# Fitting a nanobody to an anti-sigma factor antagonist

How does a binder grip a surface that mixes an exposed strand edge, greasy side chains and acidic helix residues? Backbone groups need hydrogen-bond partners, hydrocarbon needs cover, and charges are costly to strip of water. An anti-sigma factor antagonist from Actinoplanes poses this problem for a nanobody. All structures and effects below come from computer prediction, and none has been confirmed by experiment.

Target sequence: MTVIVTPPADLDTEVAELIRPALMEAAAEGLDVVVDLREVHIIDSAGLGLLVRAHQEAKQHGGRFALAAPSRFVLTVLHTMKLDGMFALYPDREAALFSVNCSG

Starting nanobody: QVQLVESGGRLVQTGGSLRLSCAASGDTFSLNRMGWFRQAPGKEREFVAAIQLRIPVLYYADSVAGRFTISRDNAKNTVALQMNSLKPEDTAIYYCAASTSEGKVGGYDYWGQGTQVTVSS

Backbone model:
């Protein structure tokens, strides 16, 4: 089963708390997860912390974890924090779904 | 009370596309999740896709991920399933379902009557 989570605005504390239950449940169950960042221009420490924890949880349970459509700002934050190698990054959710589905 | 009506099922060729629609009516404010299930002859009904109505979360069965897209028209109480790259194995009766529960896929309180999708080789 694949889960797509689309944060509805910039990924701050409020938006992170909105999506956290579904995101962490999917990761803990070992589901394949795509976070579609199409509506996200800016990410703060709460949002980044959630993505890192969800990725770690998915990895521990054999699930895949991908980010789709990261903004230039989000890419810069990931690079600056030396986290750009941690996440599978795709230009859009369609590309991410193809990769997750193909790899099984 | 919620009523669900599916439409759009028909015969299509392998590799073709089809769009199913589900119209919800009645007490739709109570709904938190809508989805699609399918049942082929001689098989158990299986999950296809679902959409949370109050949070931005979608779910897909692995057999359809990347080929099918579930979406919602917010101006209408309609959920759609866009089905691309169809295979003979996708042949089934497709059912719309709705739940008052939040969370992941499971437990559905309301069901439509189904629409037949047939994919010919």
């Amino acid at each position: 089963m694949t889960v797509i989570v689309t944060p509805p605005a910039d990924l701050d504390t409020e938006v992170a708390e909105l999506i956290r239950p579904a995101l962490m449940e999917a990761a803990a169950e070992g589901l394949d997860v795509v976070v579609d960042l199409r509506e996200v221009h800016i990410i703060d420490s709460a949002g980044l912390g959630l993505l890192v924890r969800a990725h770690q949880e998915a990895k521990q349970h054999g699930g895949r974890f991908a980010l789709a459509a990261p903004s230039r700002f989000v890419l810069t934050v990931l690079h600056t924090m030396k986290l750009d190698g941690m996440f599978a990054l795709y230009p859009d959710r369609e590309a991410a779904l193809f990769s997750v589905n193909c790899s099984g | 009370q919620v009523q669900l009506v599916e439409s759009g099922g028909r015969l299509v060729q392998t590799g073709g596309s089809l769009r199913l629609s589900c119209a919800a009516s009645g007490d739709t404010f109570s709904l938190n999740r809508m989805g699609w299930f399918r049942q082929a002859p001689g098989k158990e009904r299986e999950f296809v896709a679902a959409i949370q109505l109050r949070i931005p979360v979608l779910y897909y069965a692995d057999s359809v991920a990347g080929r099918f897209t579930i979406s919602r028209d917010n101006a209408k109480n309609t959920v759609a399933l866009q089905m691309n790259s169809l295979k003979p194995e996708d042949t089934a009766i497709y059912y719309c379902a709705a739940s008052t529960s939040e969370g992941k896929v499971g437990g559905y309180d309301y069901w439509g009557q189904g629409t037949q999708v047939t994919v010919s080789s």

Numbering runs sequentially along each chain, without an antibody scheme. In the starting model, the nanobody's CDR2 loop and adjoining framework pair with the target's first strand, while its CDR3 loop reaches target Met1 and Glu25. Each candidate alters the baseline, the best nanobody so far, and its substitutions carry forward only where stated.

## 1. L58W

Problem: Binder Leu58, in CDR2, shares a backbone hydrogen bond with target Ile4. What does tryptophan do here?

Solution: It is predicted to diminish binding sharply. The bond survives and the ring adds packing on target Ile4 and Thr6. Its bulk may strain the strand pairing, so more contact need not mean a better fit.

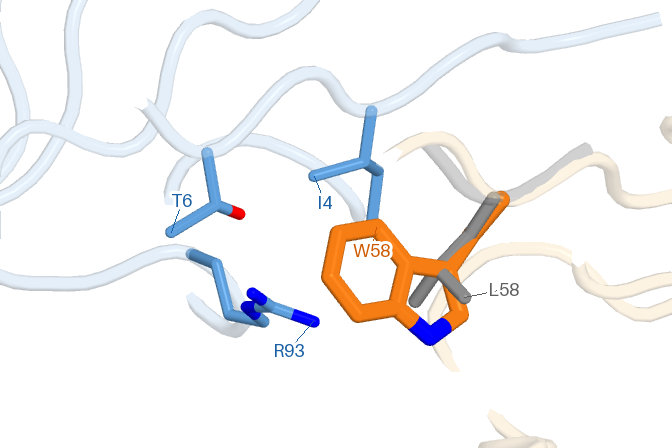
L58W beside target Ile4, Thr6 and Arg93, with the old side chain gray, the new one orange and target residues blue. Throughout, dashed lines are the polar contacts of just the one model drawn; some don't hold up in repeat predictions, and the text doesn't count them.

## 2. P56V, L58I, Y59L

Problem: In CDR2, Pro56 packs on target Thr6 and bonds to its backbone, Leu58 pairs with target Ile4, and Tyr59 covers target Met1 and Val3. How do three aliphatic replacements fare?

Solution: The candidate underperforms badly in silico. No reliable pose emerges, and the blame cannot be assigned to one substitution.

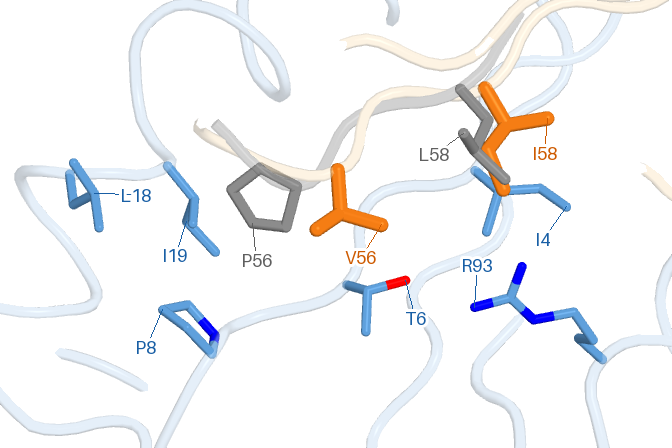
P56V and L58I near target Ile4, Thr6 and Pro8.

## 3. Q52R

Problem: Binder Gln52, in CDR2, has no lasting contact with the target. Does arginine make a difference?

Solution: It is predicted to boost binding, and Q52R joins the baseline. Arg52 only grazes target Ala22, which binder Val57 stops packing on. These contacts do not explain the gain, though a positive charge may suit the acidic helix.

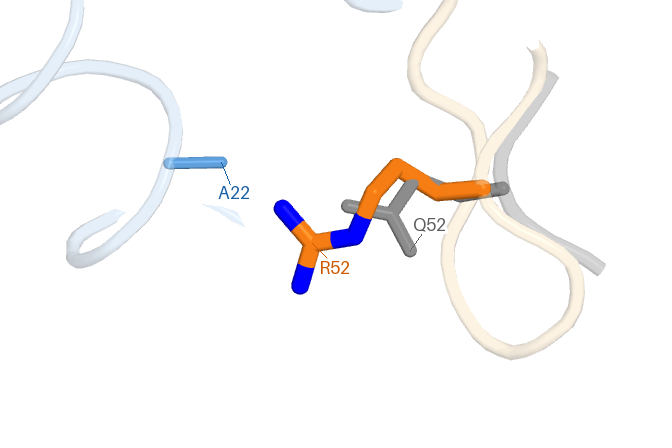
Q52R beside target Ala22.

## 4. P56R

Problem: Binder Pro56 rests on target Thr6 and bonds to its backbone. What follows if it becomes arginine?

Solution: The candidate is predicted to bind much more weakly. Arg56 keeps both contacts and forms a salt bridge with target Glu39, while binder Leu58 gains packing on target Ile4. However, Arg56 also sits near target Arg38. Repulsion there, and the loss of proline's rigidity, may outweigh the bridge in this pose.

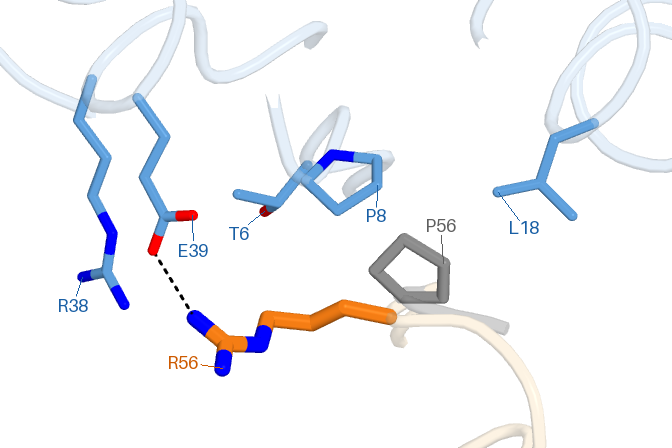
P56R with target Thr6, Arg38 and Glu39.

## 5. L58I

Problem: Binder Leu58 meets target Ile4 through its backbone. What does its isomer, isoleucine, change?

Solution: Predicted binding is essentially unchanged, and leucine stays. The hydrogen bond persists, suggesting that a side chain of similar size can serve this main-chain role.

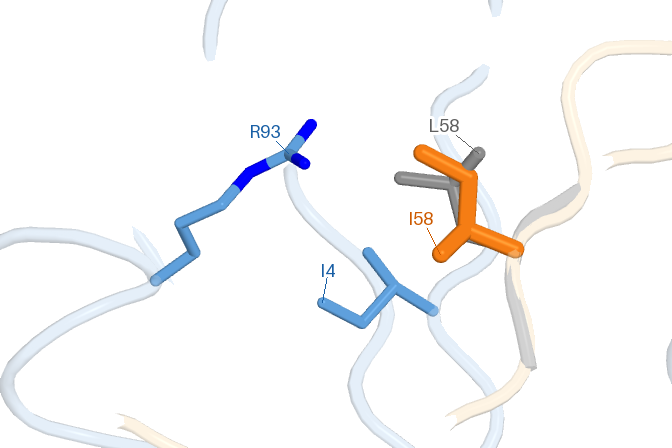
L58I near target Ile4 and Arg93.

## 6. Y59D

Problem: Binder Tyr59 lies against target Met1 and Val3. How does aspartate fare in its place?

Solution: It is computed to be highly unfavorable, and the complex has no dependable pose. A short, charged side chain is probably a poor cover for two hydrophobic residues.

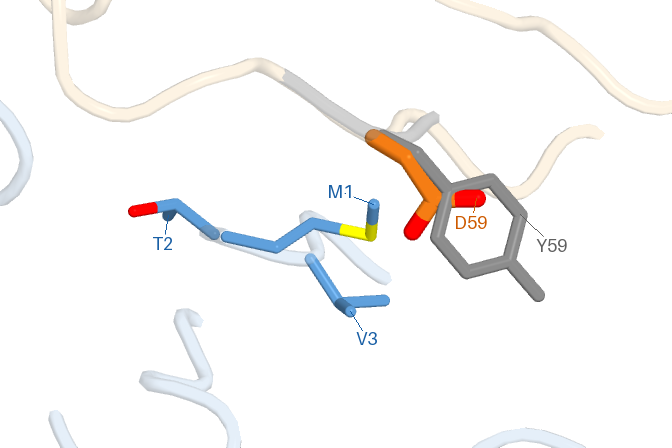
Y59D, superimposed on the baseline pose, with target Met1, Thr2 and Val3.

## 7. P56L, V57I, Y59K

Problem: Binder Pro56 contacts target Thr6, Val57 packs on target Val5, and Tyr59 covers target Met1 and Val3. What comes of two larger aliphatic residues and a lysine?

Solution: The candidate is predicted to bind far more weakly, with no trustworthy placement. Losing the tyrosine is a plausible cause, but the three effects cannot be separated.

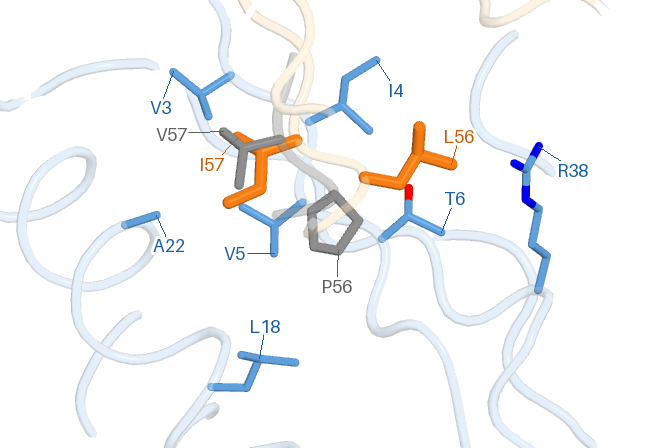
P56L and V57I near target Val5, Thr6 and Ala22.

## 8. P56L

Problem: Binder Pro56 packs and hydrogen-bonds at target Thr6. What does leucine do by itself?

Solution: It is predicted to diminish binding greatly. Both contacts remain, and binder Leu58 adds packing on target Ile4. The cost may lie in loop shape, since proline restricts the backbone in a way leucine cannot.

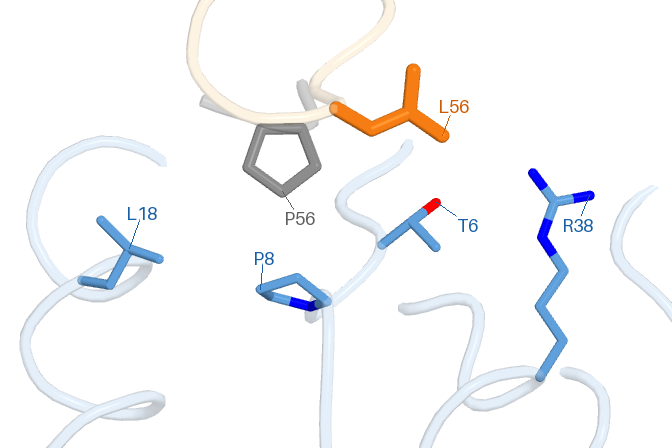
P56L near target Thr6, Pro8 and Leu18.

## 9. P56I

Problem: Isoleucine branches closer to the backbone than leucine does. Can it take over binder Pro56's contacts with target Thr6?

Solution: It underperforms by a wide margin in silico. Ile56 merely brushes target Ile4, Val5 and Thr6, and the backbone bond is gone. Branching evidently does not reproduce proline's geometry.

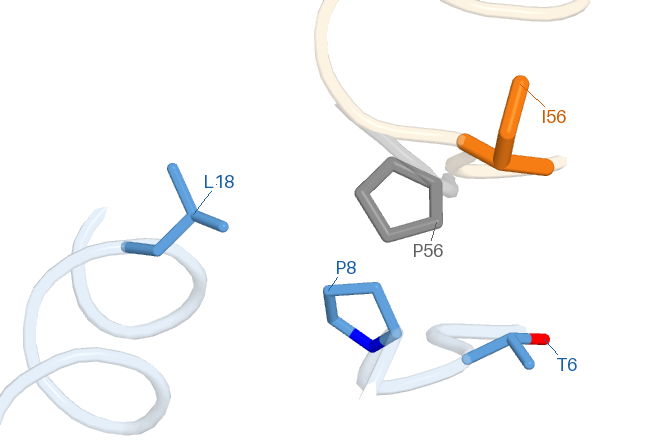
P56I near target Thr6, Pro8 and Leu18.

## 10. K104Y

Problem: In the baseline, CDR3 residue Lys104 packs on target Glu25 and Glu29 and forms a salt bridge with the latter. What happens with tyrosine?

Solution: The candidate is predicted to bind more tightly, and K104Y is carried forward. Tyr104 packs on target Met1, Glu29 and Leu31 and hydrogen-bonds to Glu29. Covering hydrophobic surface while keeping a polar link probably repays the lost bridge.

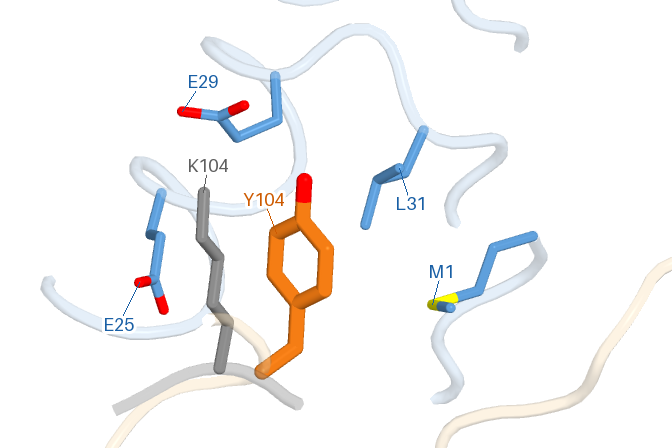
K104Y among target Met1, Glu25, Glu29 and Leu31.

## 11. V57Y, Y59K, Y104Q

Problem: Binder Val57 touches target Val5, Tyr59 covers target Met1 and Val3, and Tyr104 spans target Met1, Glu29 and Leu31. What if position 57 gains a ring while the others lose theirs?

Solution: The combination is computed to be strongly unfavorable and yields no convincing pose. Uncovering Met1 or crowding the strand could each contribute.

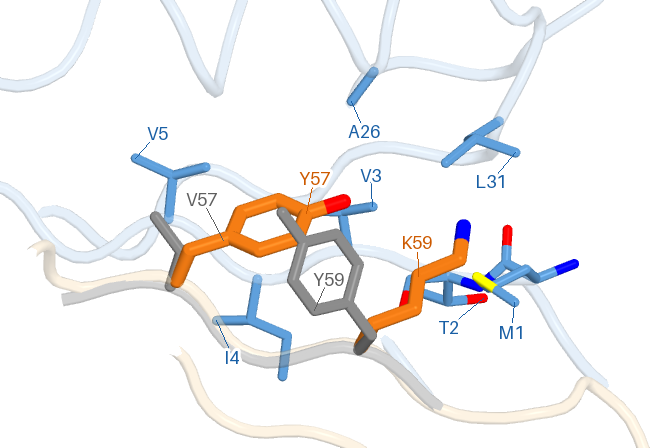
Y59K and V57Y, superimposed on the baseline pose, with target Met1, Val3 and Val5.

## 12. P56R

Problem: Binder Pro56 still contacts target Thr6, but the baseline now has Tyr104. How does arginine fare in this setting?

Solution: Predicted binding is about level, so proline stays. Arg56 retains the Thr6 contacts, packs on target Pro8 and bridges to target Glu39. The close approach to target Arg38 is absent, which may explain the contrast with candidate 4.

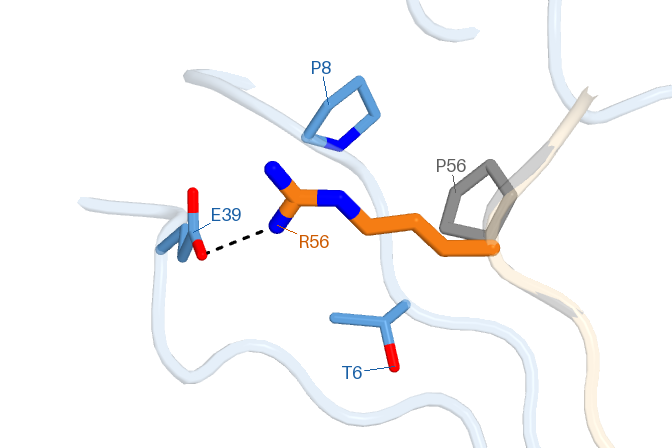
P56R with target Thr6, Pro8 and Glu39.

## 13. G103F

Problem: Binder Gly103, in CDR3, only skims target Glu25. What does phenylalanine bring?

Solution: It is predicted to diminish binding severely. Phe103 packs on target Glu25, and binder Val105 on target Glu29. Hydrocarbon is a poor partner for carboxylates, and the loop may also need glycine's flexibility.

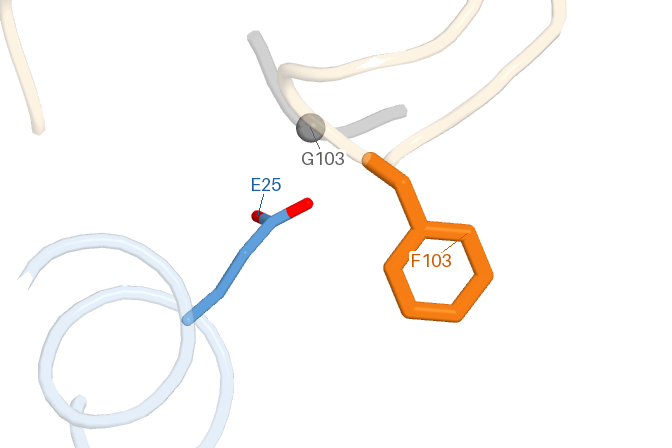
G103F beside target Glu25.

## 14. Y59F

Problem: Binder Tyr59 packs on target Met1 and Val3. Does removing just its hydroxyl matter?

Solution: The candidate underperforms heavily in silico and has no well-defined pose. The contacts leave this unexplained, because the hydroxyl shows no hydrogen bond to the target.

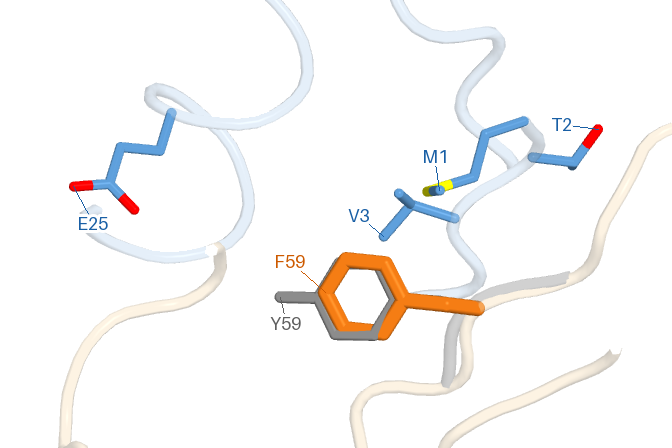
Y59F near target Met1, Val3 and Glu25.

## 15. P56M, G103A, Y104S

Problem: Binder Pro56 contacts target Thr6, Gly103 skims target Glu25, and Tyr104 engages target Met1, Glu29 and Leu31. How do methionine, alanine and serine compare?

Solution: Together they are computed to be very unfavorable. Met56 keeps the Thr6 contacts, Ala103 has no stable partner, and Ser104 only hydrogen-bonds to target Glu25. The missing aromatic packing is one likely cost, though all three may contribute.

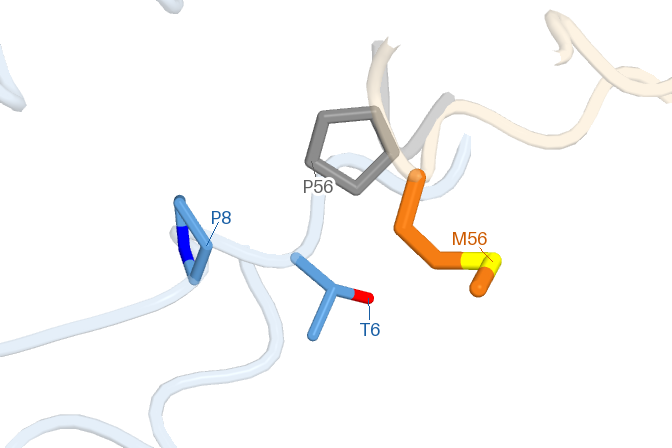
P56M beside target Thr6 and Pro8.

## 16. I55L, V57I, L58I

Problem: In CDR2, Ile55 packs on target Leu18, Val57 packs on target Val5, and Leu58 pairs with target Ile4. What do three conservative substitutions do?

Solution: The candidate is predicted to bind much more weakly. Positions 55 and 58 keep their contacts, but Ile57 packs on target Ala22 instead of Val5. L58I alone was neutral on an earlier baseline, so suspicion falls on the other two or on the combination.

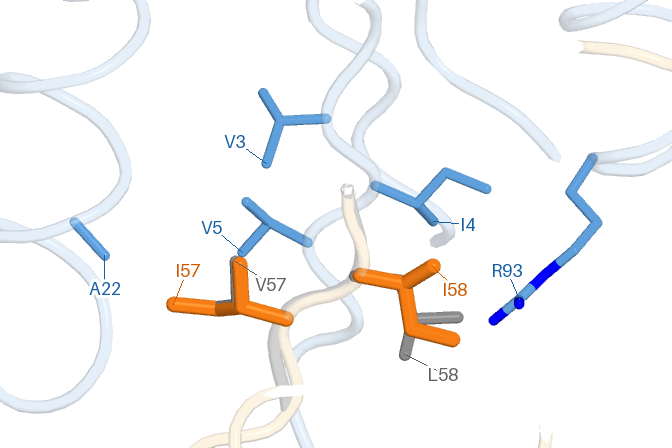
V57I and L58I near target Ile4, Val5 and Ala22.

## 17. Y59L

Problem: Can leucine alone replace binder Tyr59 against target Met1 and Val3?

Solution: The substitution is predicted to diminish binding markedly, although Leu59 touches both residues. Binder Tyr104 leaves Met1 for Val3 and bonds to the backbone of target Ala22, while binder Arg52 bridges to target Glu25. This rearrangement suggests that Tyr59 helps position its neighbors.

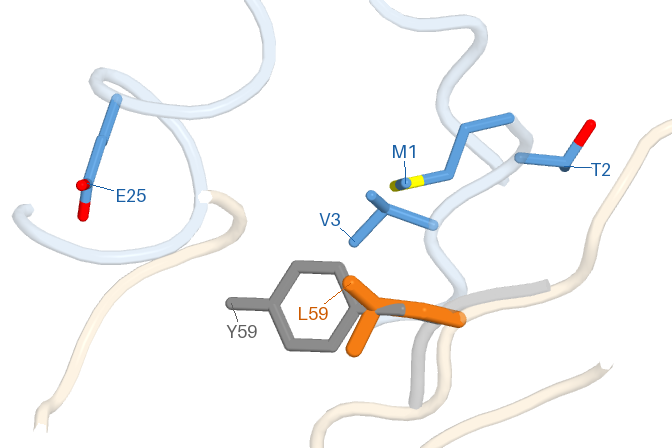
Y59L near target Met1, Val3 and Glu25.

## 18. P56I

Problem: With Tyr104 in the baseline, how does isoleucine fare in place of binder Pro56 at target Thr6?

Solution: It again underperforms badly in silico. This time both Thr6 contacts survive, and binder Leu58 packs on target Ile4. A broken hydrogen bond therefore cannot be the whole explanation, and loop geometry remains a plausible one.

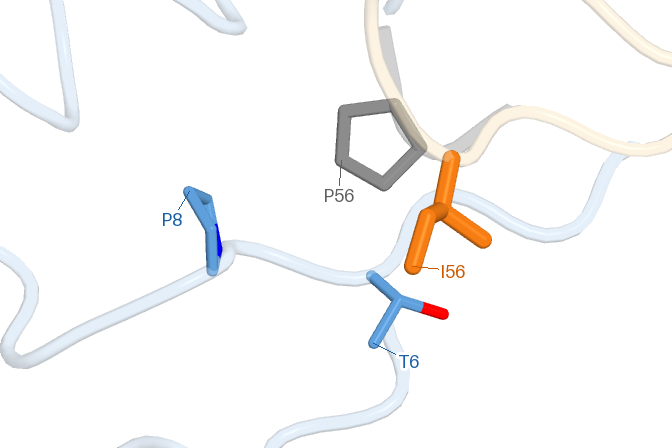
P56I beside target Thr6 and Pro8.

## 19. P56R, S99A, V105K

Problem: Binder Pro56 contacts target Thr6, while Ser99 and Val105 in CDR3 have no persistent target partners in the baseline. What do arginine, alanine and lysine do together?

Solution: They are predicted to boost binding, and all three are kept. Arg56 holds the Thr6 contacts and bridges to target Glu39, Lys105 packs on and bridges to target Glu29, and Ala99 makes no steady contact. P56R alone was neutral on this baseline, so the Lys105 bridge is an appealing explanation, but no candidate isolates it.

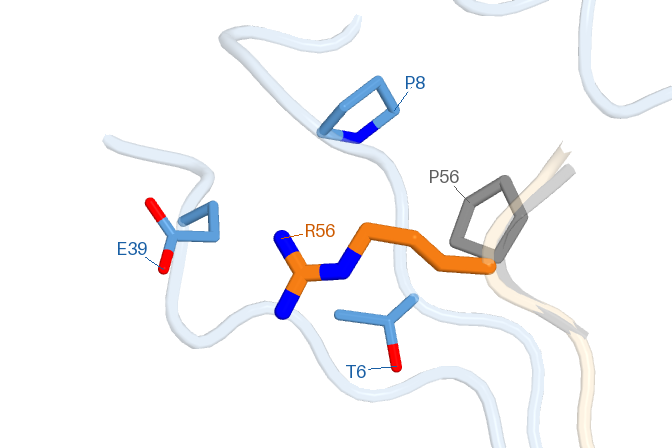
P56R with target Thr6, Pro8 and Glu39.

## What this target wants

The best design carries Q52R, P56R, S99A, K104Y and V105K. It is predicted to bind far more tightly than the starting nanobody, with a confidently modelled interface.

Final nanobody: QVQLVESGGRLVQTGGSLRLSCAASGDTFSLNRMGWFRQAPGKEREFVAAIRLRIRVLYYADSVAGRFTISRDNAKNTVALQMNSLKPEDTAIYYCAAATSEGYKGGYDYWGQGTQVTVSS

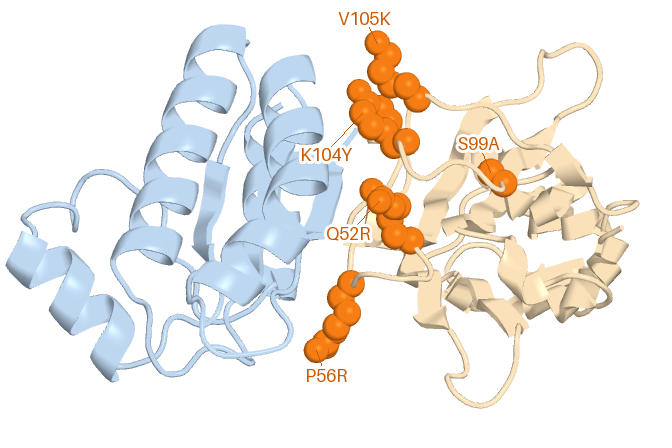
The final complex, with the target pale blue, the binder pale orange and side chains that differ from the start as orange spheres.

The predictions favor an intact strand pairing, with binder positions 56, 58 and 60 bonded to the backbone of target Thr6, Ile4 and Thr2. Position 58 accepts leucine or isoleucine. Position 56 suits proline, or arginine when it reaches target Glu39 and stays clear of Arg38. Binder Ile55 and Val57 are best left against target Leu18 and Val5.

Around target Met1, the models favor aromatic cover. Binder Phe47 packs there throughout the start and finish, Tyr59 also covers target Val3, and Tyr104 extends to target Leu31. Positive charge appears to suit the acidic helix, with binder Lys105 at target Glu29 and, less directly, Arg52.

The predictions disfavor every tested replacement of binder Tyr59, tryptophan at 58, leucine or isoleucine at 56, and phenylalanine in place of Gly103. Added contacts alone are a poor guide, since several candidates gain them and are still predicted to bind much more weakly.